# Antibody loops against an Hpt domain-containing protein

The target is an Hpt domain-containing protein from a Gemmatimonadota bacterium.

Target sequence: MNETVVIDMKAIERLHEWGGKRLVAQMIDLFLQQAPQRVDGLRQGLANGDVETVERSAHSLKSTAGNLGATELSDLAGKAESAASQRDLATVRSLLAGIEAEYARARDALAVMEGAAP

Starting Fv, with heavy (H:) and light (L:) chains each numbered sequentially: VH: EVQLVESGAEVKKPGASVKVSCKASGYTFTSILMHWVRQAPGQRLEWMGWINPKSGITKYSQKFQDRVTITRDTSASTAYMELSSLRSEDTAIYYCARDYALDEYDLNARSRLVLDYWGQGTLVTVSS VL: QSALTQPASVSGSPGQSITISCTGTSSDIRNGNYVSWFQQHPGKAPKLMLYDFTKRPSGVSSRFSGSKSGNTASLTISGLQAEDEADYYCSSVGSDLRVVFGGGTKLTVL

Predicted structure:
């Protein structure tokens, strides 16, 4: 049975230890602001055959998701990044639905967490 | 003192839309989730959705997701719930309620549901 | 969609204790999803009585207590008083971050 954890709280704990509740909130804001654009970049880059945009979007999504413990999203984005570095857009296309689903799950979880951080 | 003040009662025809407002005061509006909950006469509480007022991100009940839109105006510290394609069974009292974030940061990532302040309720009557 | 099951009604005499149960149809409560309890008198907005299964907000009498066992949360009211007569709702959040309320329990004080 697949792990259903959306956010690995060890990542959040590391951010909290480094910069307190303020840093956690800032990193959540950054993700919520930027991640939709990165998912759009994957979608548009696939439609246009633009490997460089796909690779950059996947890299950014992997990094920002990873920092917040959205590990499934970060893993899928990492696979998309690796495939794009090999110019394999067919593999990236096959990953897109999963990326979009995990983005939505991470987005909602982080939005609730943001409302819990004063 | 924390207050949530809702807009006044509404009478609507079937097929119309209604938009109920909830003005928050006494706390930082953008830091706390806001929920909308309704209750038809003699019936149970029904959750409609929540909004994060900072980001504008919403989550809706499956029952209402095709007809409800929750929004906010951060400059007015006000949340809104709009329900479209009204039917007689939408006759209900509509409440806003804040989901207070405890001063302690909870790193367990579980929803808390600390609905500690509620609006006074807005009666929406749908009749022909 | 997750559901929470409550008895439709419970009753007790002044001074006695009563317990209202709230059982999930899924494993959400067993898996640690928090439960809150609300009291509602006729014509009034709900009032938060307990959160995190057992915690009382400021101003709620210590006669109200909560517990959790397996996939069931419970609200216990000790020293029952006439003003405790009301409807009581539990609520929880599912794994999809949608909220559900129980069907409510009407408490009658005889």
């Amino acid at each position: 049975m697949n792990e259903t954890v959306v956010i690995d709280m060890k990542a959040i704990e590391r951010l909290h230890e480094w910069g307190g509740k303020r840093l956690v909130a800032q990193m959540i804001d950054l993700f919520l602001q930027q991640a939709p654009q990165r998912v759009d970049g994957l979608r548009q880059g696939l439609a246009n055959g633009d490997v460089e945009t796909v690779e950059r979007s996947a890299h950014s999504l992997k990094s920002t998701a990873g920092n917040l413990g959205a590990t499934e999203l970060s893993d899928l984005a990492g696979k998309a990044e690796s495939a794009a570095s090999q110019r394999d857009l067919a593999t990236v296309r096959s990953l897109l639905a999963g990326i979009e689903a995990e983005y939505a799950r991470a987005r909602d979880a982080l939005a609730v967490m943001e409302g819990a951080a004063p | 003192e924390v207050q949530l003040v809702e807009s006044g009662a509404e009478v609507k025809k079937p097929g119309a839309s209604v938009k109920v407002s909830c003005k928050a005061s006494g706390y930082t509006f953008t830091s706390i989730l806001m929920h909308w909950v309704r209750q038809a006469p003699g019936q149970r509480l029904e959750w409609m959705g929540w909004i994060n007022p900072k980001s504008g991100i919403t989550k809706y009940s499956q029952k209402f997701q095709d007809r409800v839109t929750i929004t906010r105006d951060t400059s007015a510290s006000t949340a809104y719930m709009e329900l479209s394609s009204l039917r007689s069974e939408d006759t209900a009292i509509y409440y806003c309620a804040r989901d207070y974030a405890l001063d302690e940061y909870d790193l367990n990532a579980r929803s808390r549901l600390v609905l500690d302040y509620w609006g006074q309720g807005t009666l929406v009557t749908v009749s022909s | 969609q997750s559901a929470l099951t409550q008895p439709a009604s419970v009753s007790g005499s002044p001074g006695q204790s009563i317990t209202i149960s709230c059982t999930g149809t899924s494993s959400d409560i067993r898996n640690g999803n928090y439960v809150s309890w609300f009291q509602q008198h006729p014509g009034k907005a709900p009032k938060l009585m307990l959160y995190d299964f057992t915690k009382r907000p400021s101003g709620v009498s210590s006669r109200f207590s909560g517990s959790k066992s397996g996939n069931t949360a419970s609200l216990t009211i000790s020293g029952l008083q006439a003003e405790d007569e009301a409807d009581y709702y539990c609520s929880s959040v599912g794994s999809d971050l949608r909220v559900v309320f129980g069907g409510g329990t009407k408490l009658t004080v005889l």

Every structure and binding outcome here comes from computation, and none has been measured.

## Contacts from CDR-H3 and CDR-H1

The H:A109T variant is predicted to bind far worse than the template, the best design so far and for now the starting Fv. In CDR-H3, H:Ala109 only grazes target Met113. Threonine adds a hydroxyl and a branch close to the backbone, which may suit this nonpolar spot poorly, but the variant has no reliable docked structure in which to check.

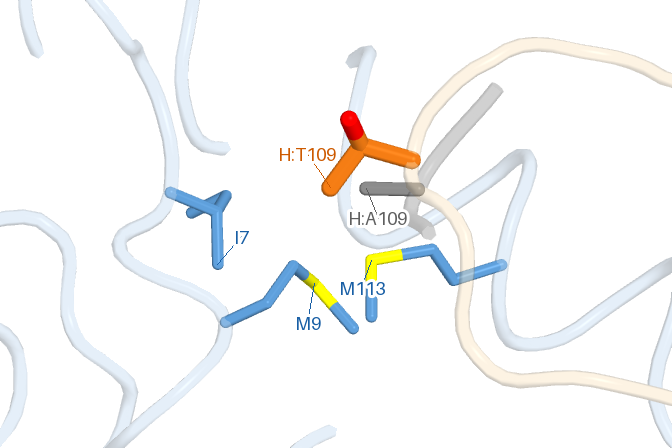
H:A109T beside target Ile7, Met9 and Met113, with the old side chain in gray, the new one in orange and target residues in blue. Only one of the repeated predictions is pictured each time, with dashes for its possible hydrogen bonds; the text goes by what most predictions agree on, which may be fewer bonds.

If H:A109L is tested, it is expected to come out far behind the template. Leucine looks like a natural partner for target Met113, yet the model cannot place this variant with confidence either. Hydrophobicity alone is evidently not enough here, and alanine's faint contact does not explain the loss.

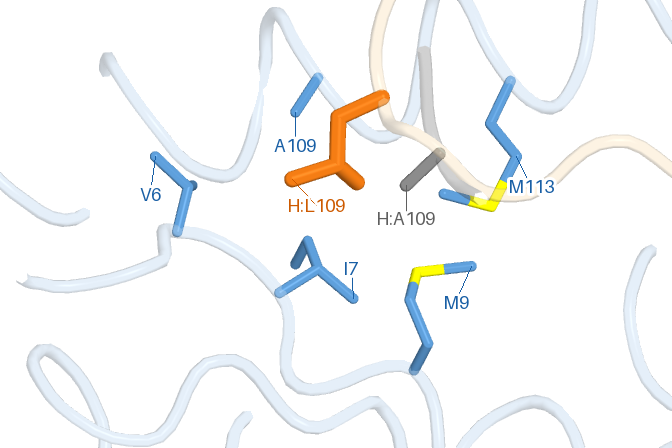
H:A109L with target Val6, Ile7, Met9, Ala109 and Met113.

Basically, H:S31A/L33S pushes predicted binding sharply downward. In the template's CDR-H1, H:Ser31 brushes target Glu114 and Gly115, while H:Leu33 rests against target Val112. The variant's binding mode is uncertain. Trading leucine for a small polar serine plausibly uncovers the valine, though this design cannot separate the two mutations.

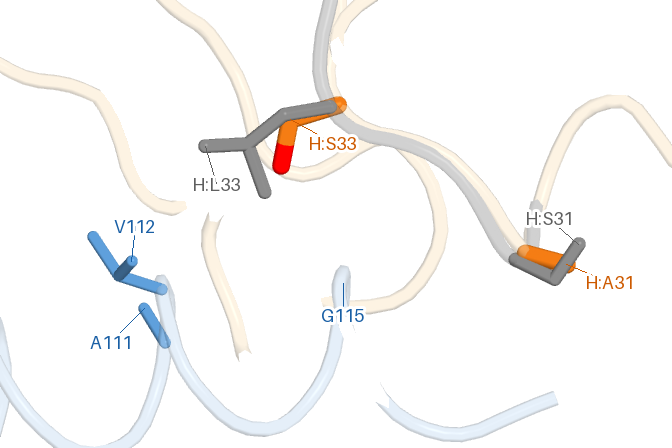
H:S31A/L33S laid onto the template's pose, near target Ala111, Val112 and Gly115.

Predicted affinity for H:L107V is diminished relative to the template. H:Leu107 in CDR-H3 lies against target Met9, a flexible, nonpolar helix residue. Valine is also nonpolar but is a carbon shorter and may fall short of it. With no dependable pose, that remains an inference.

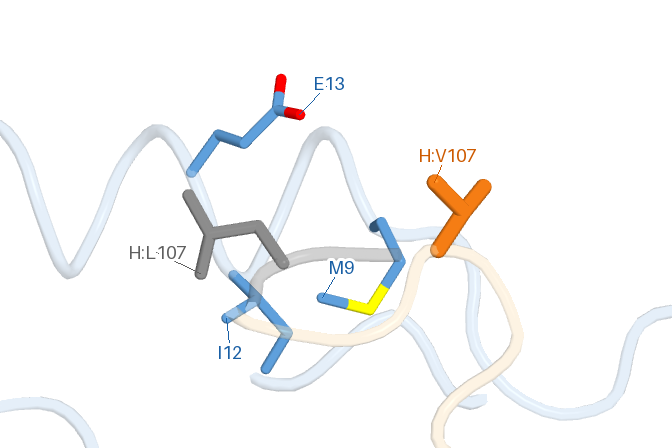
H:L107V laid onto the template's pose, near target Met9, Ile12 and Glu13.

The H:Y105L variant binds the target worse in the prediction. H:Tyr105, also in CDR-H3, spreads across target Ile12, Lys21 and Ala117. A broad ring can cover both aliphatic side chains and the hydrocarbon stem of a lysine. Leucine probably cannot span the same surface, although its own contacts are unresolved. The starting Fv remains the template.

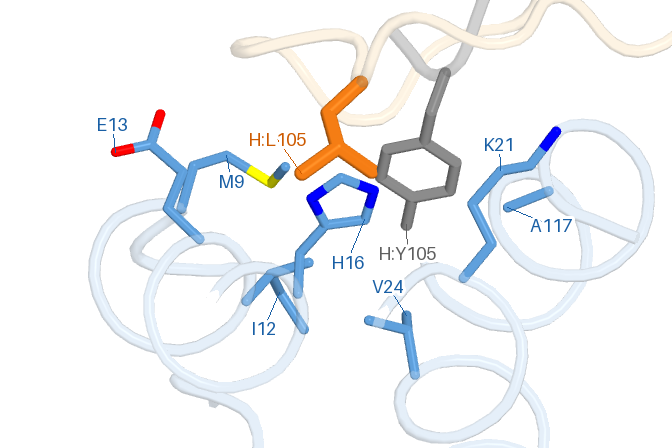
H:Y105L among target Met9, Ile12, Glu13, His16, Lys21, Val24 and Ala117.

## Polar and charged positions in CDR-H2 and CDR-H3

Put to the test, H:S55R is predicted to finish far ahead of the template. H:Ser55 in CDR-H2 hardly reaches target Leu32 and Glu114. Arginine forms salt bridges with target Asp29 and Glu114 and lays its side chain against Leu32 and Glu114. The fit probably comes from having a long stem for the leucine and a positive tip for the acids, which sit on different helices.

H:Ile57 gives up its contact with target Leu32, and H:Tyr105 its contact with target Ile12, but the gain appears to outweigh both. This design becomes the template.

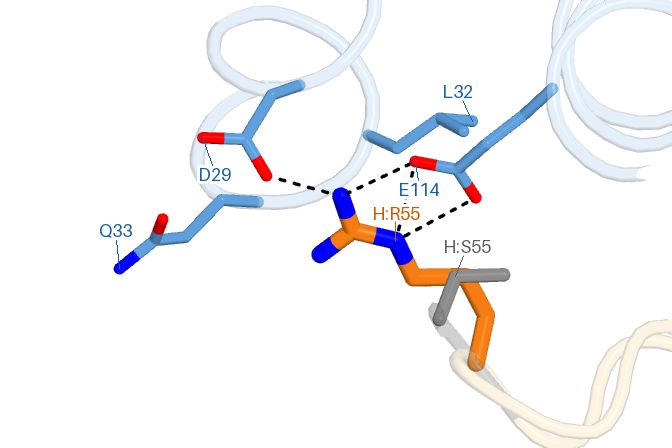
H:S55R with target Asp29, Leu32, Gln33 and Glu114.

In short, H:R112L drives computed binding steeply downward. H:Arg112 in CDR-H3 has no persistent contact with the target, and the leucine variant yields no trustworthy pose, so the contacts offer no explanation. The arginine may help shape the loop. A residue that touches nothing on the target is not necessarily free to change.

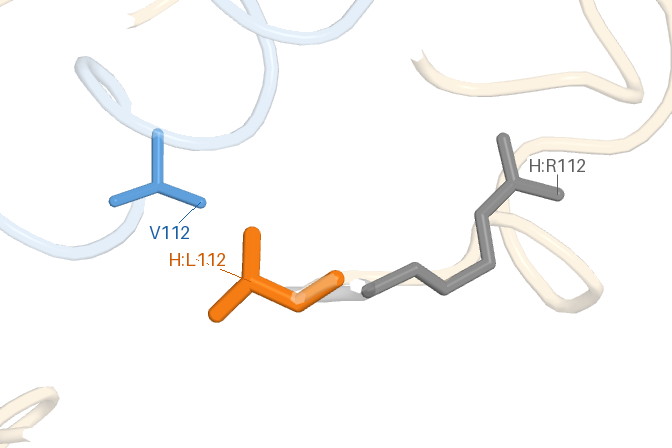
H:R112L near target Val112.

For H:N52T, predicted affinity is greatly diminished against the template. H:Asn52 in CDR-H2 hydrogen-bonds to the backbone of target Ala111 and to target Glu114. Such bonds depend closely on distance and direction, and threonine's shorter side chain and hydroxyl are unlikely to reproduce the amide's geometry. The model settles on no clear arrangement for this variant.

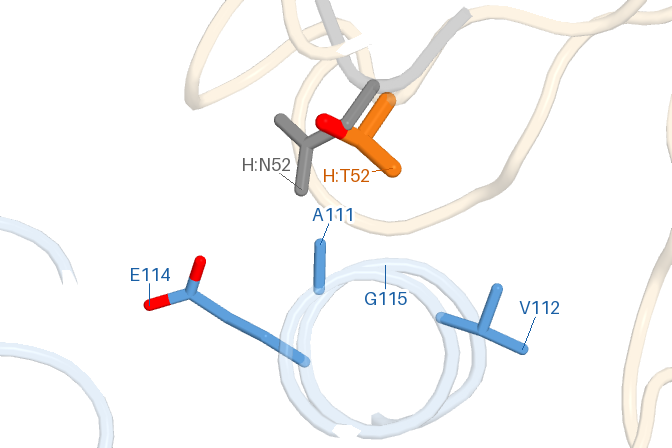
H:N52T with target Ala111, Val112, Glu114 and Gly115.

The H:K54R/L107Y variant is predicted to bind the target worse. At H:54, arginine keeps the salt bridge that lysine makes with target Glu114. H:Leu107, which in this template nestles against target Ile12 and Val24, gives way to a tyrosine that only skims target Met9. H:Trp50 also loses contact with target Ala111. The poorer packing at H:107 is the likelier cause, but neither mutation is tried alone.

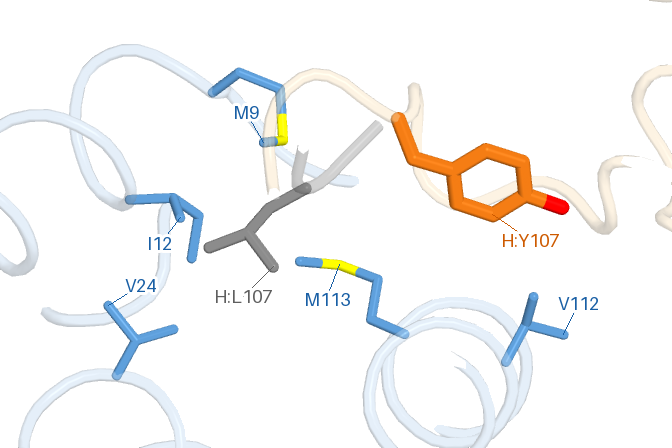
H:L107Y with target Met9, Ile12, Val24, Val112 and Met113.

## CDR-H1 beside target Val112

If H:L33S is tested by itself, it should, by prediction, fall far behind the template. H:Leu33 again covers target Val112, and the serine variant cannot be docked convincingly. This mutation is thus enough for a large loss without H:S31A, at least alongside H:Arg55. The likely reason is that serine offers too little nonpolar surface to the valine.

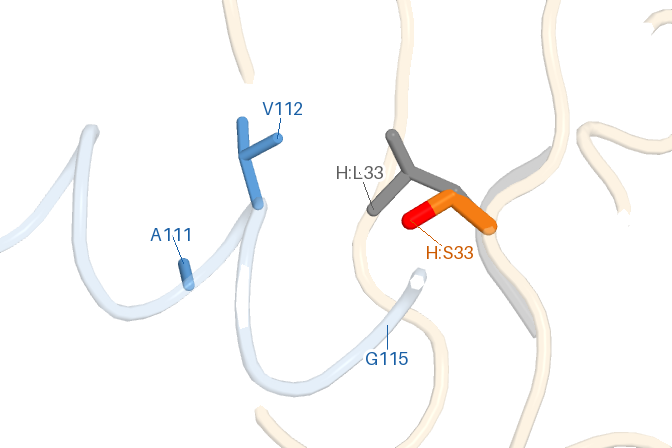
H:L33S with target Ala111, Val112 and Gly115.

Basically, H:L33P/Y105K sends modelled binding a long way down. The template has H:Leu33 against target Val112 and H:Tyr105 against target His16, whereas the variant's placement is unreliable. Proline shortens the side chain and restricts the backbone, and lysine replaces a flat ring with a flexible, charged chain. Either could be responsible. The H:S55R design is still the template.

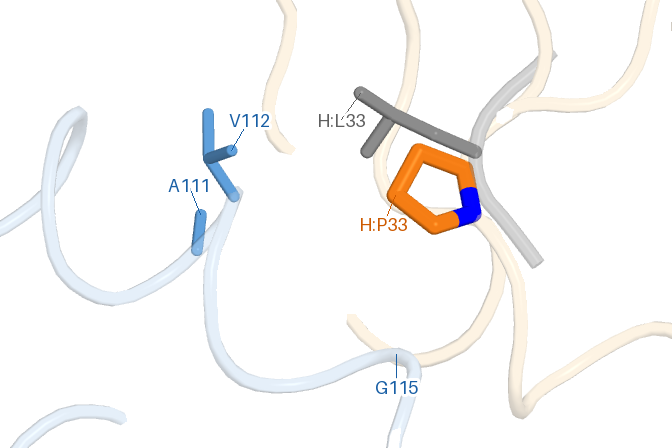
H:L33P with target Ala111, Val112 and Gly115.

## CDR-H3 and the target's nonpolar face

The predicted status of H:A109Y/D116A is improved affinity over the template. Where H:Ala109 only brushes target Ile7, Met9 and Met113, tyrosine sits firmly against them and against target Ala109. H:116 has no lasting target contact as either aspartate or alanine. Nearby, H:Arg112 and H:Leu113 come to rest on target Val112, while H:Ala101 leaves target Ala116.

Since threonine and leucine both fare badly at H:109 on the starting Fv, a flat ring may fit this patch in a way branched side chains do not. However, the template differs, and removing the charge at H:116 could help the loop rearrange, so the credit belongs to the pair. Both mutations enter the template.

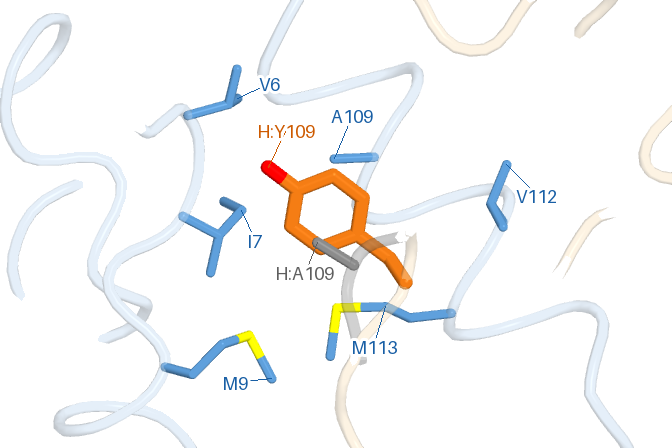
H:A109Y with target Val6, Ile7, Met9, Ala109, Val112 and Met113.

The H:L113F variant is expected to bind the target about as well as the template. Phenylalanine contacts target Val112 just as leucine does. H:Ala101 picks up target Pro118 and H:Tyr105 picks up target Met113, but H:Arg112 lets go of target Val112. These shifts seem to balance, suggesting that either hydrophobic side chain will serve. The template keeps its leucine.

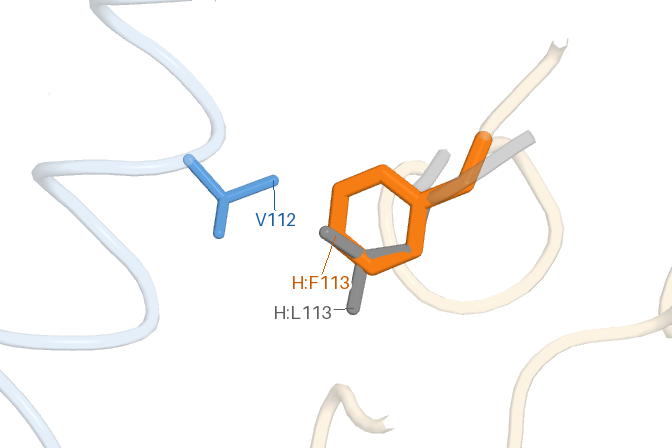
H:L113F beside target Val112.

If H:I32F/L107F is tested, it is predicted to trail the template. H:Ile32 in CDR-H1 lightly touches target Gly115, Ala116 and Ala117, and phenylalanine there holds no consistent contact. At H:107, leucine meets target Met9, Ile12 and Glu13, while phenylalanine keeps Ile12 and shifts toward His16, Lys21 and Val24.

H:Leu33 also loses both its packing and its backbone-to-backbone hydrogen bond with target Gly115. The new ring contacts apparently do not repay these losses, though the effects of the two mutations cannot be separated. Neither is kept.

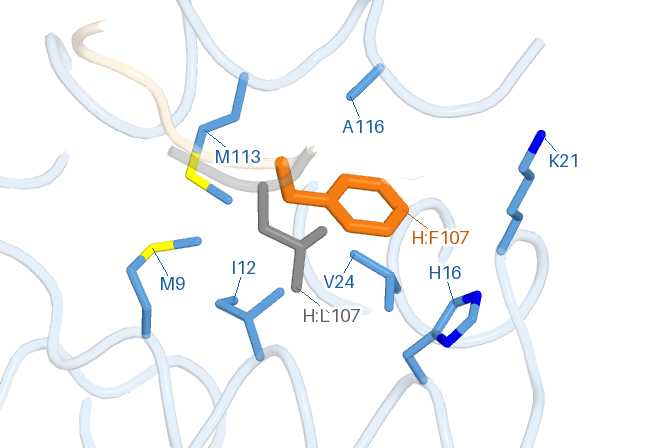
H:L107F with target Met9, Ile12, His16, Lys21, Val24, Met113 and Ala116.

## The whole interface

The best design overall is H:S55R/A109Y/D116A. It is predicted to bind far better than the starting Fv, and its interface is modelled with confidence.

Final sequence: VH: EVQLVESGAEVKKPGASVKVSCKASGYTFTSILMHWVRQAPGQRLEWMGWINPKRGITKYSQKFQDRVTITRDTSASTAYMELSSLRSEDTAIYYCARDYALDEYDLNYRSRLVLAYWGQGTLVTVSS VL: QSALTQPASVSGSPGQSITISCTGTSSDIRNGNYVSWFQQHPGKAPKLMLYDFTKRPSGVSSRFSGSKSGNTASLTISGLQAEDEADYYCSSVGSDLRVVFGGGTKLTVL

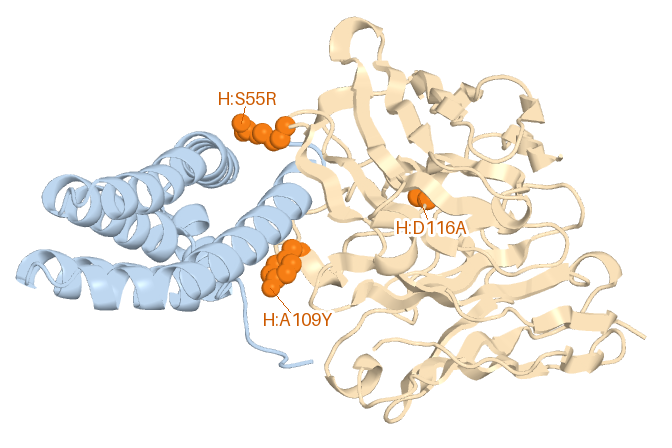
The final complex, with the target in pale blue, the binder in pale orange and side chains that differ from the start as orange spheres.

The predictions favor positive charge facing the target's acids. The clearest case is H:Arg55, long enough to bridge target Asp29 and Glu114 while covering Leu32. Salt bridges also join H:Lys54 to target Glu114, H:Lys59 to target Asp108 and H:Arg110 to target Glu3. Beside them, the amide of H:Asn52 bonds to target Glu114 and the backbone of target Ala111.

The target's C-terminal helix calls for nonpolar cover. H:Leu33, H:Trp50, H:Arg112 and leucine or phenylalanine at H:113 gather around target Val112, and H:Leu33 also holds the backbone of target Gly115. H:Ile57 meets target Arg107 and Ala111, and L:Leu97 meets target Asp108 and Ala109. In CDR-H3, the favored combination is H:Tyr109, accompanied by H:Ala116, over target Ile7, Met9, Ala109 and Met113, with H:Leu107 against target Met9, Ile12 and Glu13 and the ring of H:Tyr105 against target Lys21.

The predictions argue against serine at H:33, threonine at H:52, leucine at H:105 or H:112, valine at H:107, and threonine or leucine at H:109. Aromatic rings at H:107, proline at H:33, lysine at H:105 and phenylalanine at H:32 also call for caution, although each appears only in paired mutations. Above all, the models favor adding reach where contact is faint, with a side chain of matching shape and charge, while preserving the packing and hydrogen bonds already in place.